Completing a β-sheet: a minibinder for a Prosthecochloris DUF4402 protein

A groove between β-strands poses two chemical problems at once. The exposed backbone along its edges needs hydrogen-bond partners in register, while its nonpolar floor and polar rim ask for different kinds of side chain. The target here, a DUF4402 domain-containing protein from an unclassified Prosthecochloris, presents such a site. All structures and binding effects below are model predictions, not experimental findings.

Target sequence: MIQKKLIAGIGAAAILAFGGNAFAATSSASATATIQSQMAVTKVTGKDLRFGGFIAGTSGDTVVRIDPNQADAASRTIVSGDATPLGEAVYAFGPAEFTVSGTVGSGFTFSVDESSINITSSANTMTVSDFTVSSSSGTIADGGSSVKVGGNLTISSGQADGSYSGIFNVTANYN

Starting binder, of 74 residues: QEEEEEQQQDPNQSTTTLRGAAAVIPIFSPNSTEEEKKALEEEAKRLEEMMEELDRENEEQQREQQEEARRRRQ

Predicted structure:
Amino acid sequence: MIQKKLIAGIGAAAILAFGGNAFAATSSASATATIQSQMAVTKVTGKDLRFGGFIAGTSGDTVVRIDPNQADAASRTIVSGDATPLGEAVYAFGPAEFTVSGTVGSGFTFSVDESSINITSSANTMTVSDFTVSSSSGTIADGGSSVKVGGNLTISSGQADGSYSGIFNVTANYN
Amino acid sequence: QEEEEEQQQDPNQSTTTLRGAAAVIPIFSPNSTEEEKKALEEEAKRLEEMMEELDRENEEQQREQQEEARRRRQ
């Protein structure tokens, strides 16, 4: 790909005219209006969307939620179902955390691209859905702005043993 | 014509997408033996290590992209 838009200049145009070379002046005004740092999103190391570990239930589905607005230890709720959560100190849980960086003071938006994903272990799957973000918009702070992502996990009764993972995409834009 | 084609400009400069991961590590069945639980715990540790390595790879790729963007300015 490449970067940057353009325009340049001159608006305009063409080639020639400095008396009509307002082309350059017009172009310069446009060009200076686009001074922004390149936006970056980074994920905080170790802060994937983590549901922890479970013993599968025996009676219907279990729904587990990670709330992006709570600290890790307070973020998980068993909304329904009878899967048994495993020890919090051993099997980490918490929202994913991202840092949005760019021009300090500029507005941004942040979203998860998918409405749901499958997470897999071998041929077995579960669904992660109802993604939520701690802020869908904000202002870039010095040092970057934190946005956290939570969601719901559905564990079937008798879910197959294994460790499950899957990828989701987040997108940030200046606004 | 003195302006270099920067064209750029580009809505992509203002948009960035990044991959995150979601995980459950691990699921045990209610009937697992101790040997099966130990094997699953070891598998879970390996998956966690792989996810940490993916984080490092993503960070390095982002640094390389930023460095390359700077070098393109002559």

Binder residues 14 to 28 run along the site as a strand with flanking loops, and a long helix lies alongside. Each step mutates the template, the best design so far, beginning with this one. Mutations always refer to the binder.

Step 1. With R19K, V24N and L40A, the binder is predicted to bind far worse. The variant has no reliable pose, so only the old contacts can guide an explanation. Binder V24 sits among target F51, I119, M126 and L153, where a polar amide would probably be costly to bury. The other mutations alter side chains resting against target I167 and D161, and may contribute.

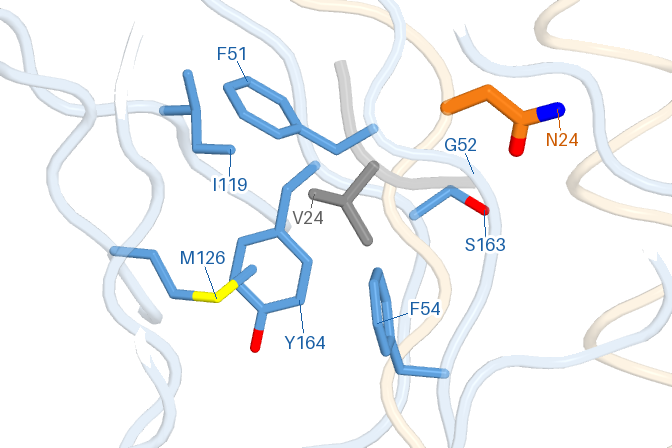
V24N, with the variant laid onto the earlier pose near target F51, I119, M126 and Y164; the old side chain is gray, the new one orange and the target's residues blue. Here and below, any dashes link polar atoms that lie close in one sampled model; the text counts only contacts that most of the models share.

Step 2. E3R, S32Y and Q62D together are predicted to bind worse. Again the model cannot place the binder with confidence. In the template, S32 hydrogen-bonds to target D161 and Q62 to the backbone of target V41, while E3 makes no lasting contact. Aspartate is shorter than glutamine and cannot donate a hydrogen bond, which is one possible cause.

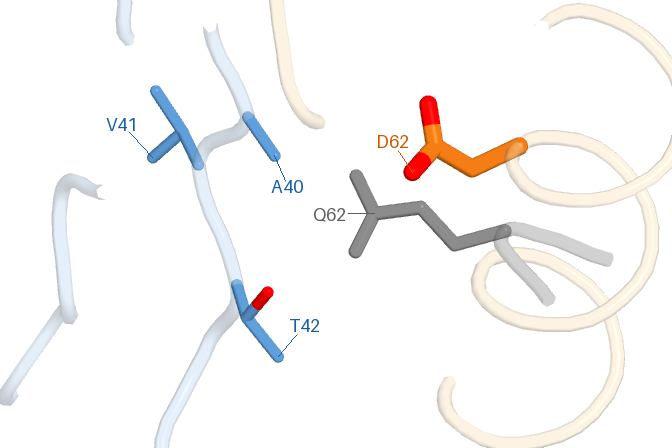
Q62D beside target A40, V41 and T42.

Step 3. The pair T16V and L40I is predicted to bind better and enters the template. On the strand, valine gives up threonine's hydrogen bond to the target M39 backbone but stays against target M39 and V41, whose nonpolar side chains plausibly suit it. On the helix, I40 touches target G162 as well as D161.

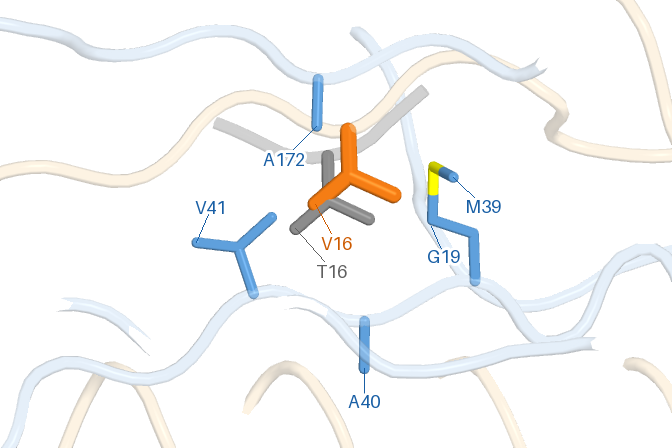
T16V among target M39, A40, V41 and A172.

Step 4. After S14Y, I25A and M51S, the design is predicted to bind far better, and all three are carried forward. Positions 14 and 25 keep their partners, target Y174 at the first and target G52 and S163 at the second. S51 replaces a glancing contact with a hydrogen bond to target D48. The pose shifts, and the helix gains contacts with target S163 and Y164. Smaller side chains at 25 and 51 may let it settle closer, although this step cannot apportion the credit.

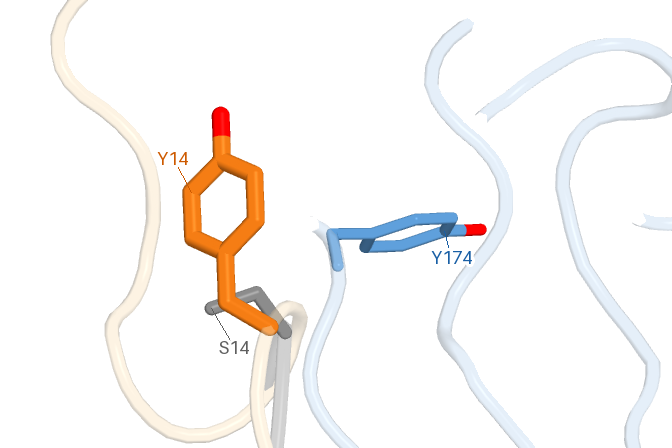
S14Y next to target Y174.

Step 5. A variant carrying N12S, A23Y and F28M is predicted to bind worse. Y23 adds contacts with target D48 and R50, but position 12 loses its hydrogen bond to target Q38, and position 28 its backbone pairing with target A56. The added bulk apparently does not compensate for those losses.

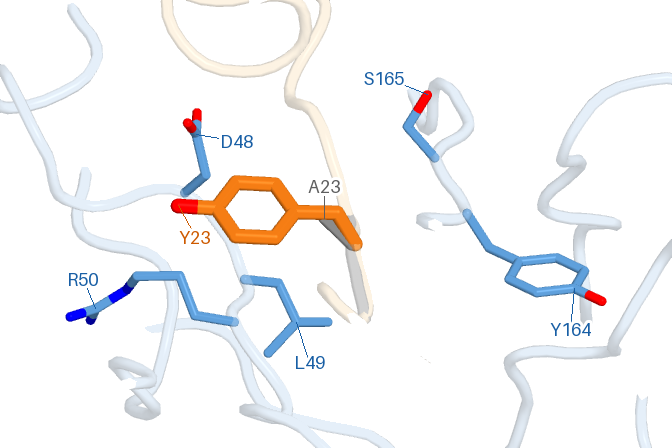
A23Y with target D48, L49, R50 and S165.

Step 6. A21I with R73Q is predicted to bind worse. I21 keeps alanine's contacts with target D48 and L49, and position 73 loses only a marginal contact with target Q38. These local changes explain little, although binder S29 also loses its hydrogen bonds to target D161.

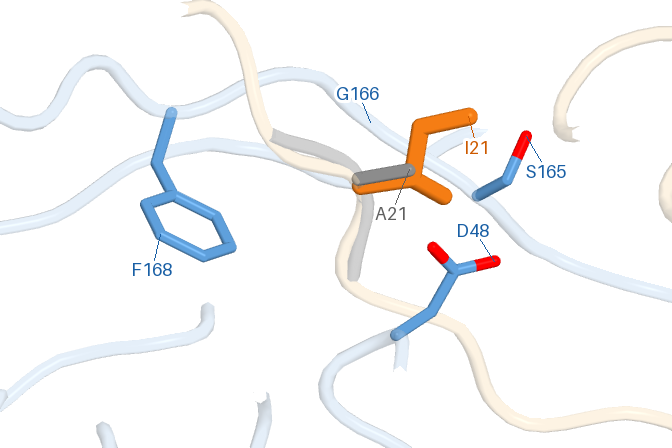
A21I near target D48, S165, G166 and F168.

Step 7. When V16A, E41G and Q65M are combined, the binder is predicted to bind far worse. A16 still meets target M39 and V41, though with less nonpolar surface. G41 abandons the hydrogen bond to target Y91, and glycine tends to destabilize helices. Either seems a likelier cause than the loss of a faint contact between position 65 and target Q38.

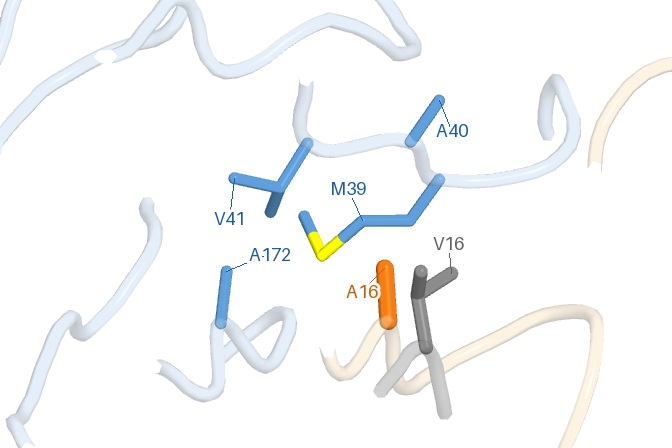
V16A by target M39, V41 and A172, with the old binder laid onto the new pose.

Step 8. The design with F28M and R72Q is predicted to bind worse. Position 72 has no persistent contact in either form, which points toward position 28. Methionine there keeps the backbone bond to target F54 but loses target A56 and L86. A rigid ring may hold this loop in place better than a flexible chain.

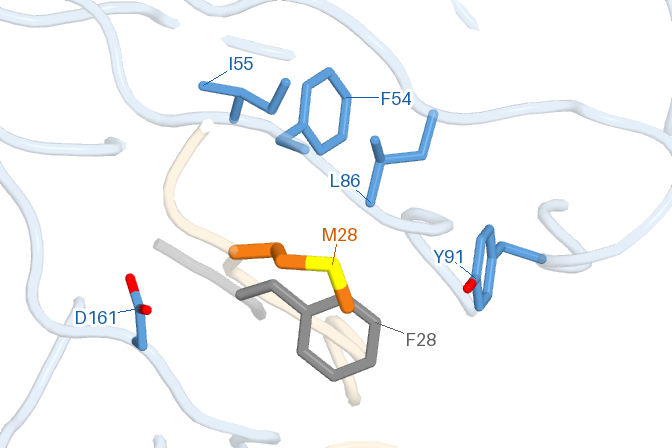
F28M among target F54, I55, L86 and Y91.

Step 9. Mutated to E41F, L47T and R73A, the binder is predicted to bind far worse. F41 lies against target Y91 but cannot hydrogen-bond to it. L47 covers target S163, Y164 and S165, whereas the smaller threonine only grazes the serines. Binder G20 also exchanges its backbone partner, target F168, for N169, suggesting disturbed strand pairing.

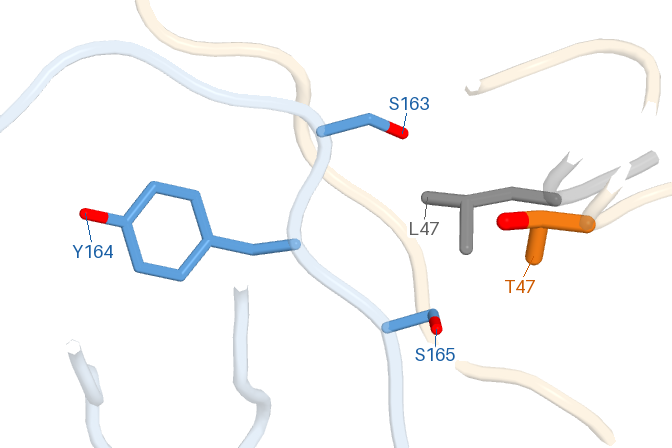
L47T against target S163, Y164 and S165.

Step 10. E36Q and D55Y give a design that is predicted to bind worse. Q36 removes a like charge near target D161, which might be expected to help. Y55, however, trades a salt bridge with target K43 for simple contact. Binder E52 takes over that lysine, seemingly without making good the loss.

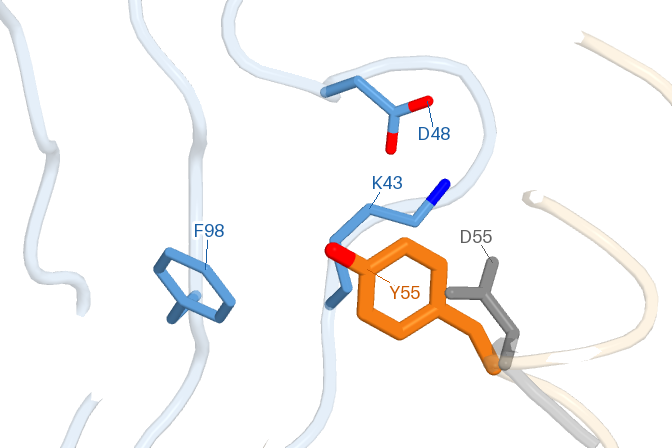
D55Y near target K43, D48 and F98.

Step 11. The T17M and S51N variant is predicted to bind worse. Each mutation removes a hydroxyl and its hydrogen bond, to target T171 and D48 respectively. M17 still touches target T171, while N51 only brushes target D48 and S165. Short hydroxyl side chains appear to fit these polar spots better.

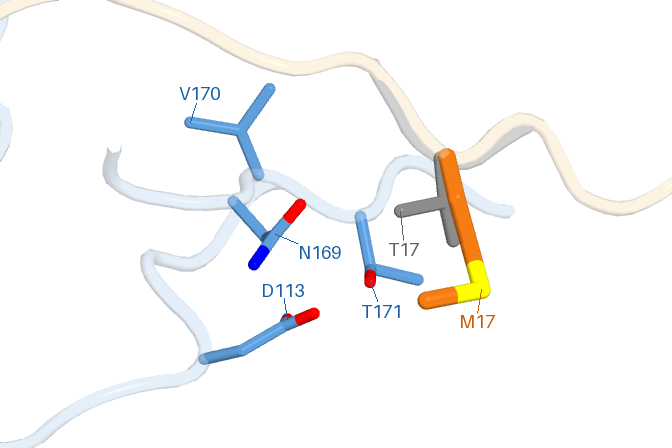
T17M beside target D113, N169 and T171.

Step 12. Taken together, Y14F, T17E and E36Y are predicted to bind far worse. F14 preserves the contacts with target Y174, and Y36 rests against target D161. The clearest local loss is at 17, where glutamate forfeits the hydrogen bond to target T171 and the contact with N169, consistent with a preference for threonine.

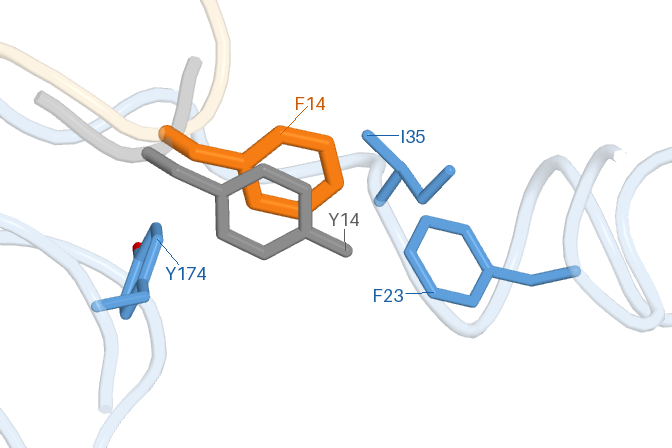
Y14F with target F23, I35 and Y174.

Step 13. With E6D, F28M and E36D, the design is predicted to bind far worse. M28 once more loses the backbone bond to target A56. Position 6 stays clear of the target, and D36 no longer approaches target D161. The contacts do not explain the size of the drop, though aspartate's low helix propensity may add to it.

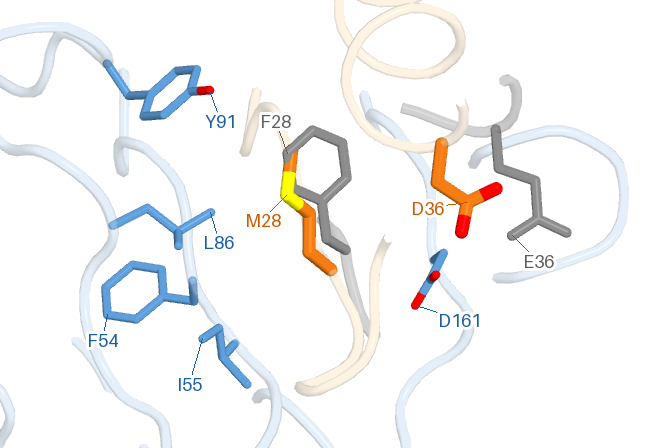
F28M and E36D around target F54, L86, Y91 and D161.

Step 14. The combination of Y14I, A25Q and L47Y is predicted to bind far worse. I14 retains target Y174, but Q25 loses target S163. Y47 gains a hydrogen bond to target D48 while leaving S163 and Y164. Larger side chains at 25 and 47 may crowd the junction of binder helix and target strand.

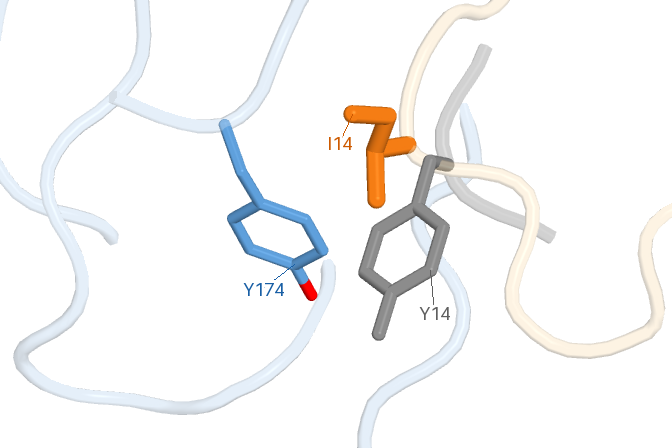
Y14I alongside target Y174.

Step 15. Reversing two earlier mutations through Y14S and A25I yields a design predicted to bind worse. Both positions keep their partners, but binder V24 loses target F54 and Y164, and binder L47 also leaves target Y164. Since S51 remains, at least one of Y14 and A25 appears to contribute to the gain in step 4.

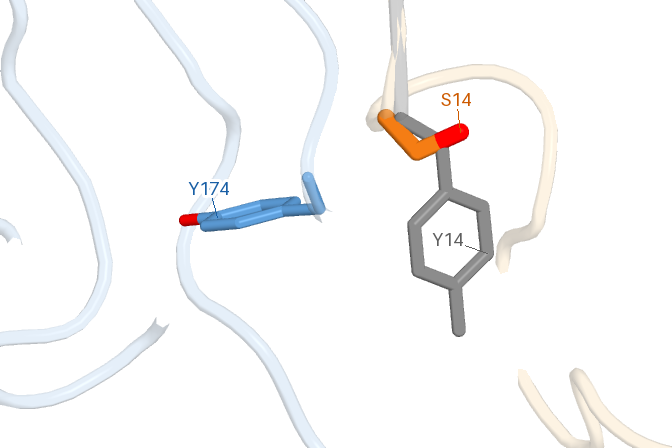
Y14S beside target Y174.

Step 16. A21L with F28Y is predicted to bind about as well as the template, which stays unchanged. L21 adds a contact with target S165, while binder S29 loses its bonds to target D161. Unlike methionine, Y28 keeps the backbone pairing with both target F54 and A56, supporting the inference that a ring suits this position.

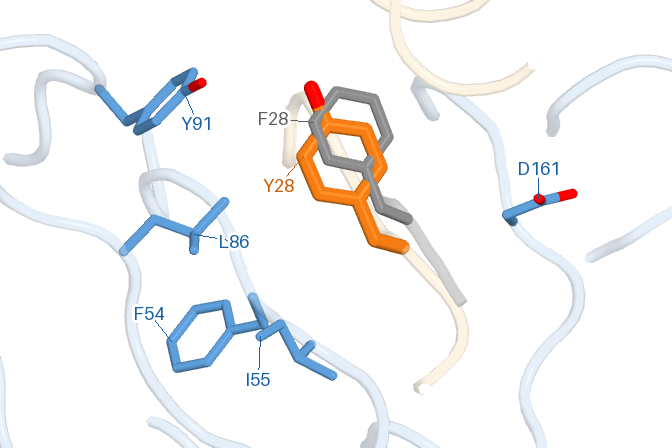
F28Y among target F54, I55, L86 and Y91.

Step 17. On receiving R19W and Q66T, the binder is predicted to bind worse. T66 still touches target Q38, but W19 moves from target I167 to N169. The pose shifts, and the backbone bond to target F168 passes from binder G20 to A21. The bulky indole may be pulling the strand out of register.

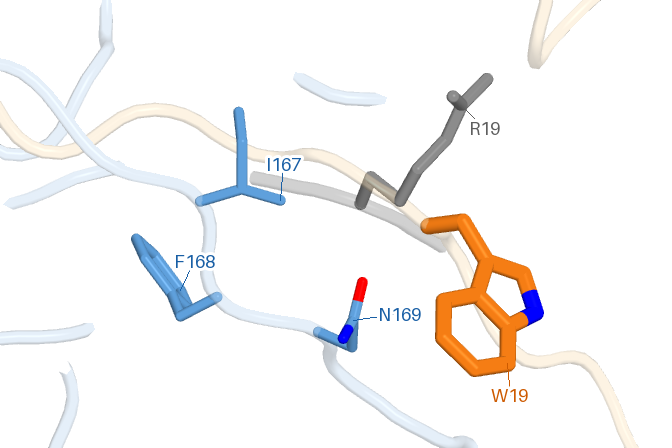
R19W near target I167, F168 and N169.

Step 18. G20A, L47I and Q66A are together predicted to bind better, and all enter the template. A20 keeps the backbone bond to target F168 and adds a methyl group against target F98 and F168, plausibly filling a small gap. I47 preserves the contacts with target S163, Y164 and S165, while A66 has only slight contact with target Q38. Position 20 is the most evident explanation, but it is not tested alone.

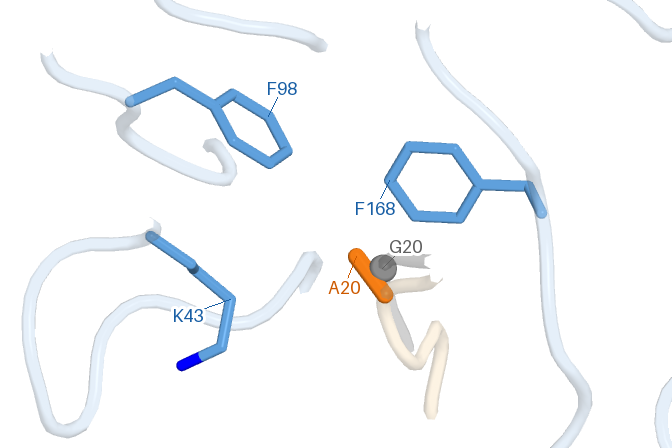
G20A with target K43, F98 and F168.

This last template is the best design overall and is predicted to bind far better than the start. It carries S14Y, T16V, G20A, I25A, L40I, L47I, M51S and Q66A.

Final sequence: QEEEEEQQQDPNQYTVTLRAAAAVAPIFSPNSTEEEKKAIEEEAKRIEEMSEELDRENEEQQREQAEEARRRRQ

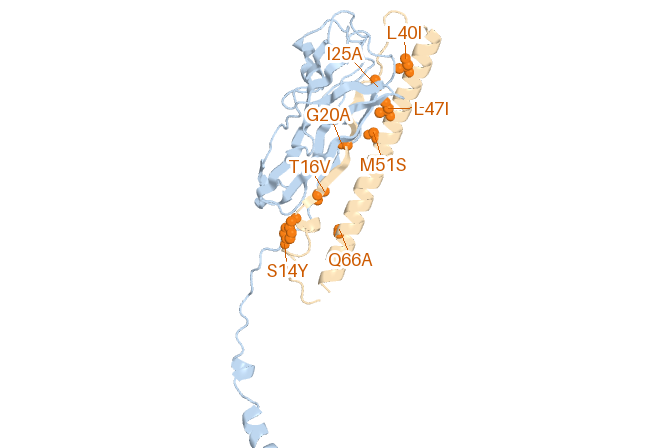
The final complex, with the target pale blue, the binder pale orange and the side chains that differ from the start as orange spheres.

For this target, the predictions favor a binder whose residues 14 to 28 pair in register with the target backbone on both sides of the groove. Facing the nonpolar floor, they favor valine at 16 and 24 and alanine at 20, alongside the untested L18, A22 and I27. The flanking loops do well with tyrosine at 14, alanine at 25 and an aromatic ring at 28, and the helix with isoleucine at 40 and leucine or isoleucine at 47. At the rim, the favored designs pair binder T17, E41, S51 and D55 with target T171, Y91, D48 and K43, respectively.

The predictions argue against a polar residue at 24, methionine at 28, bulk at 19 or 25, threonine or tyrosine at 47, and giving up the rim's polar bonds for mere contact. Because every step changes several residues, these preferences remain inferences.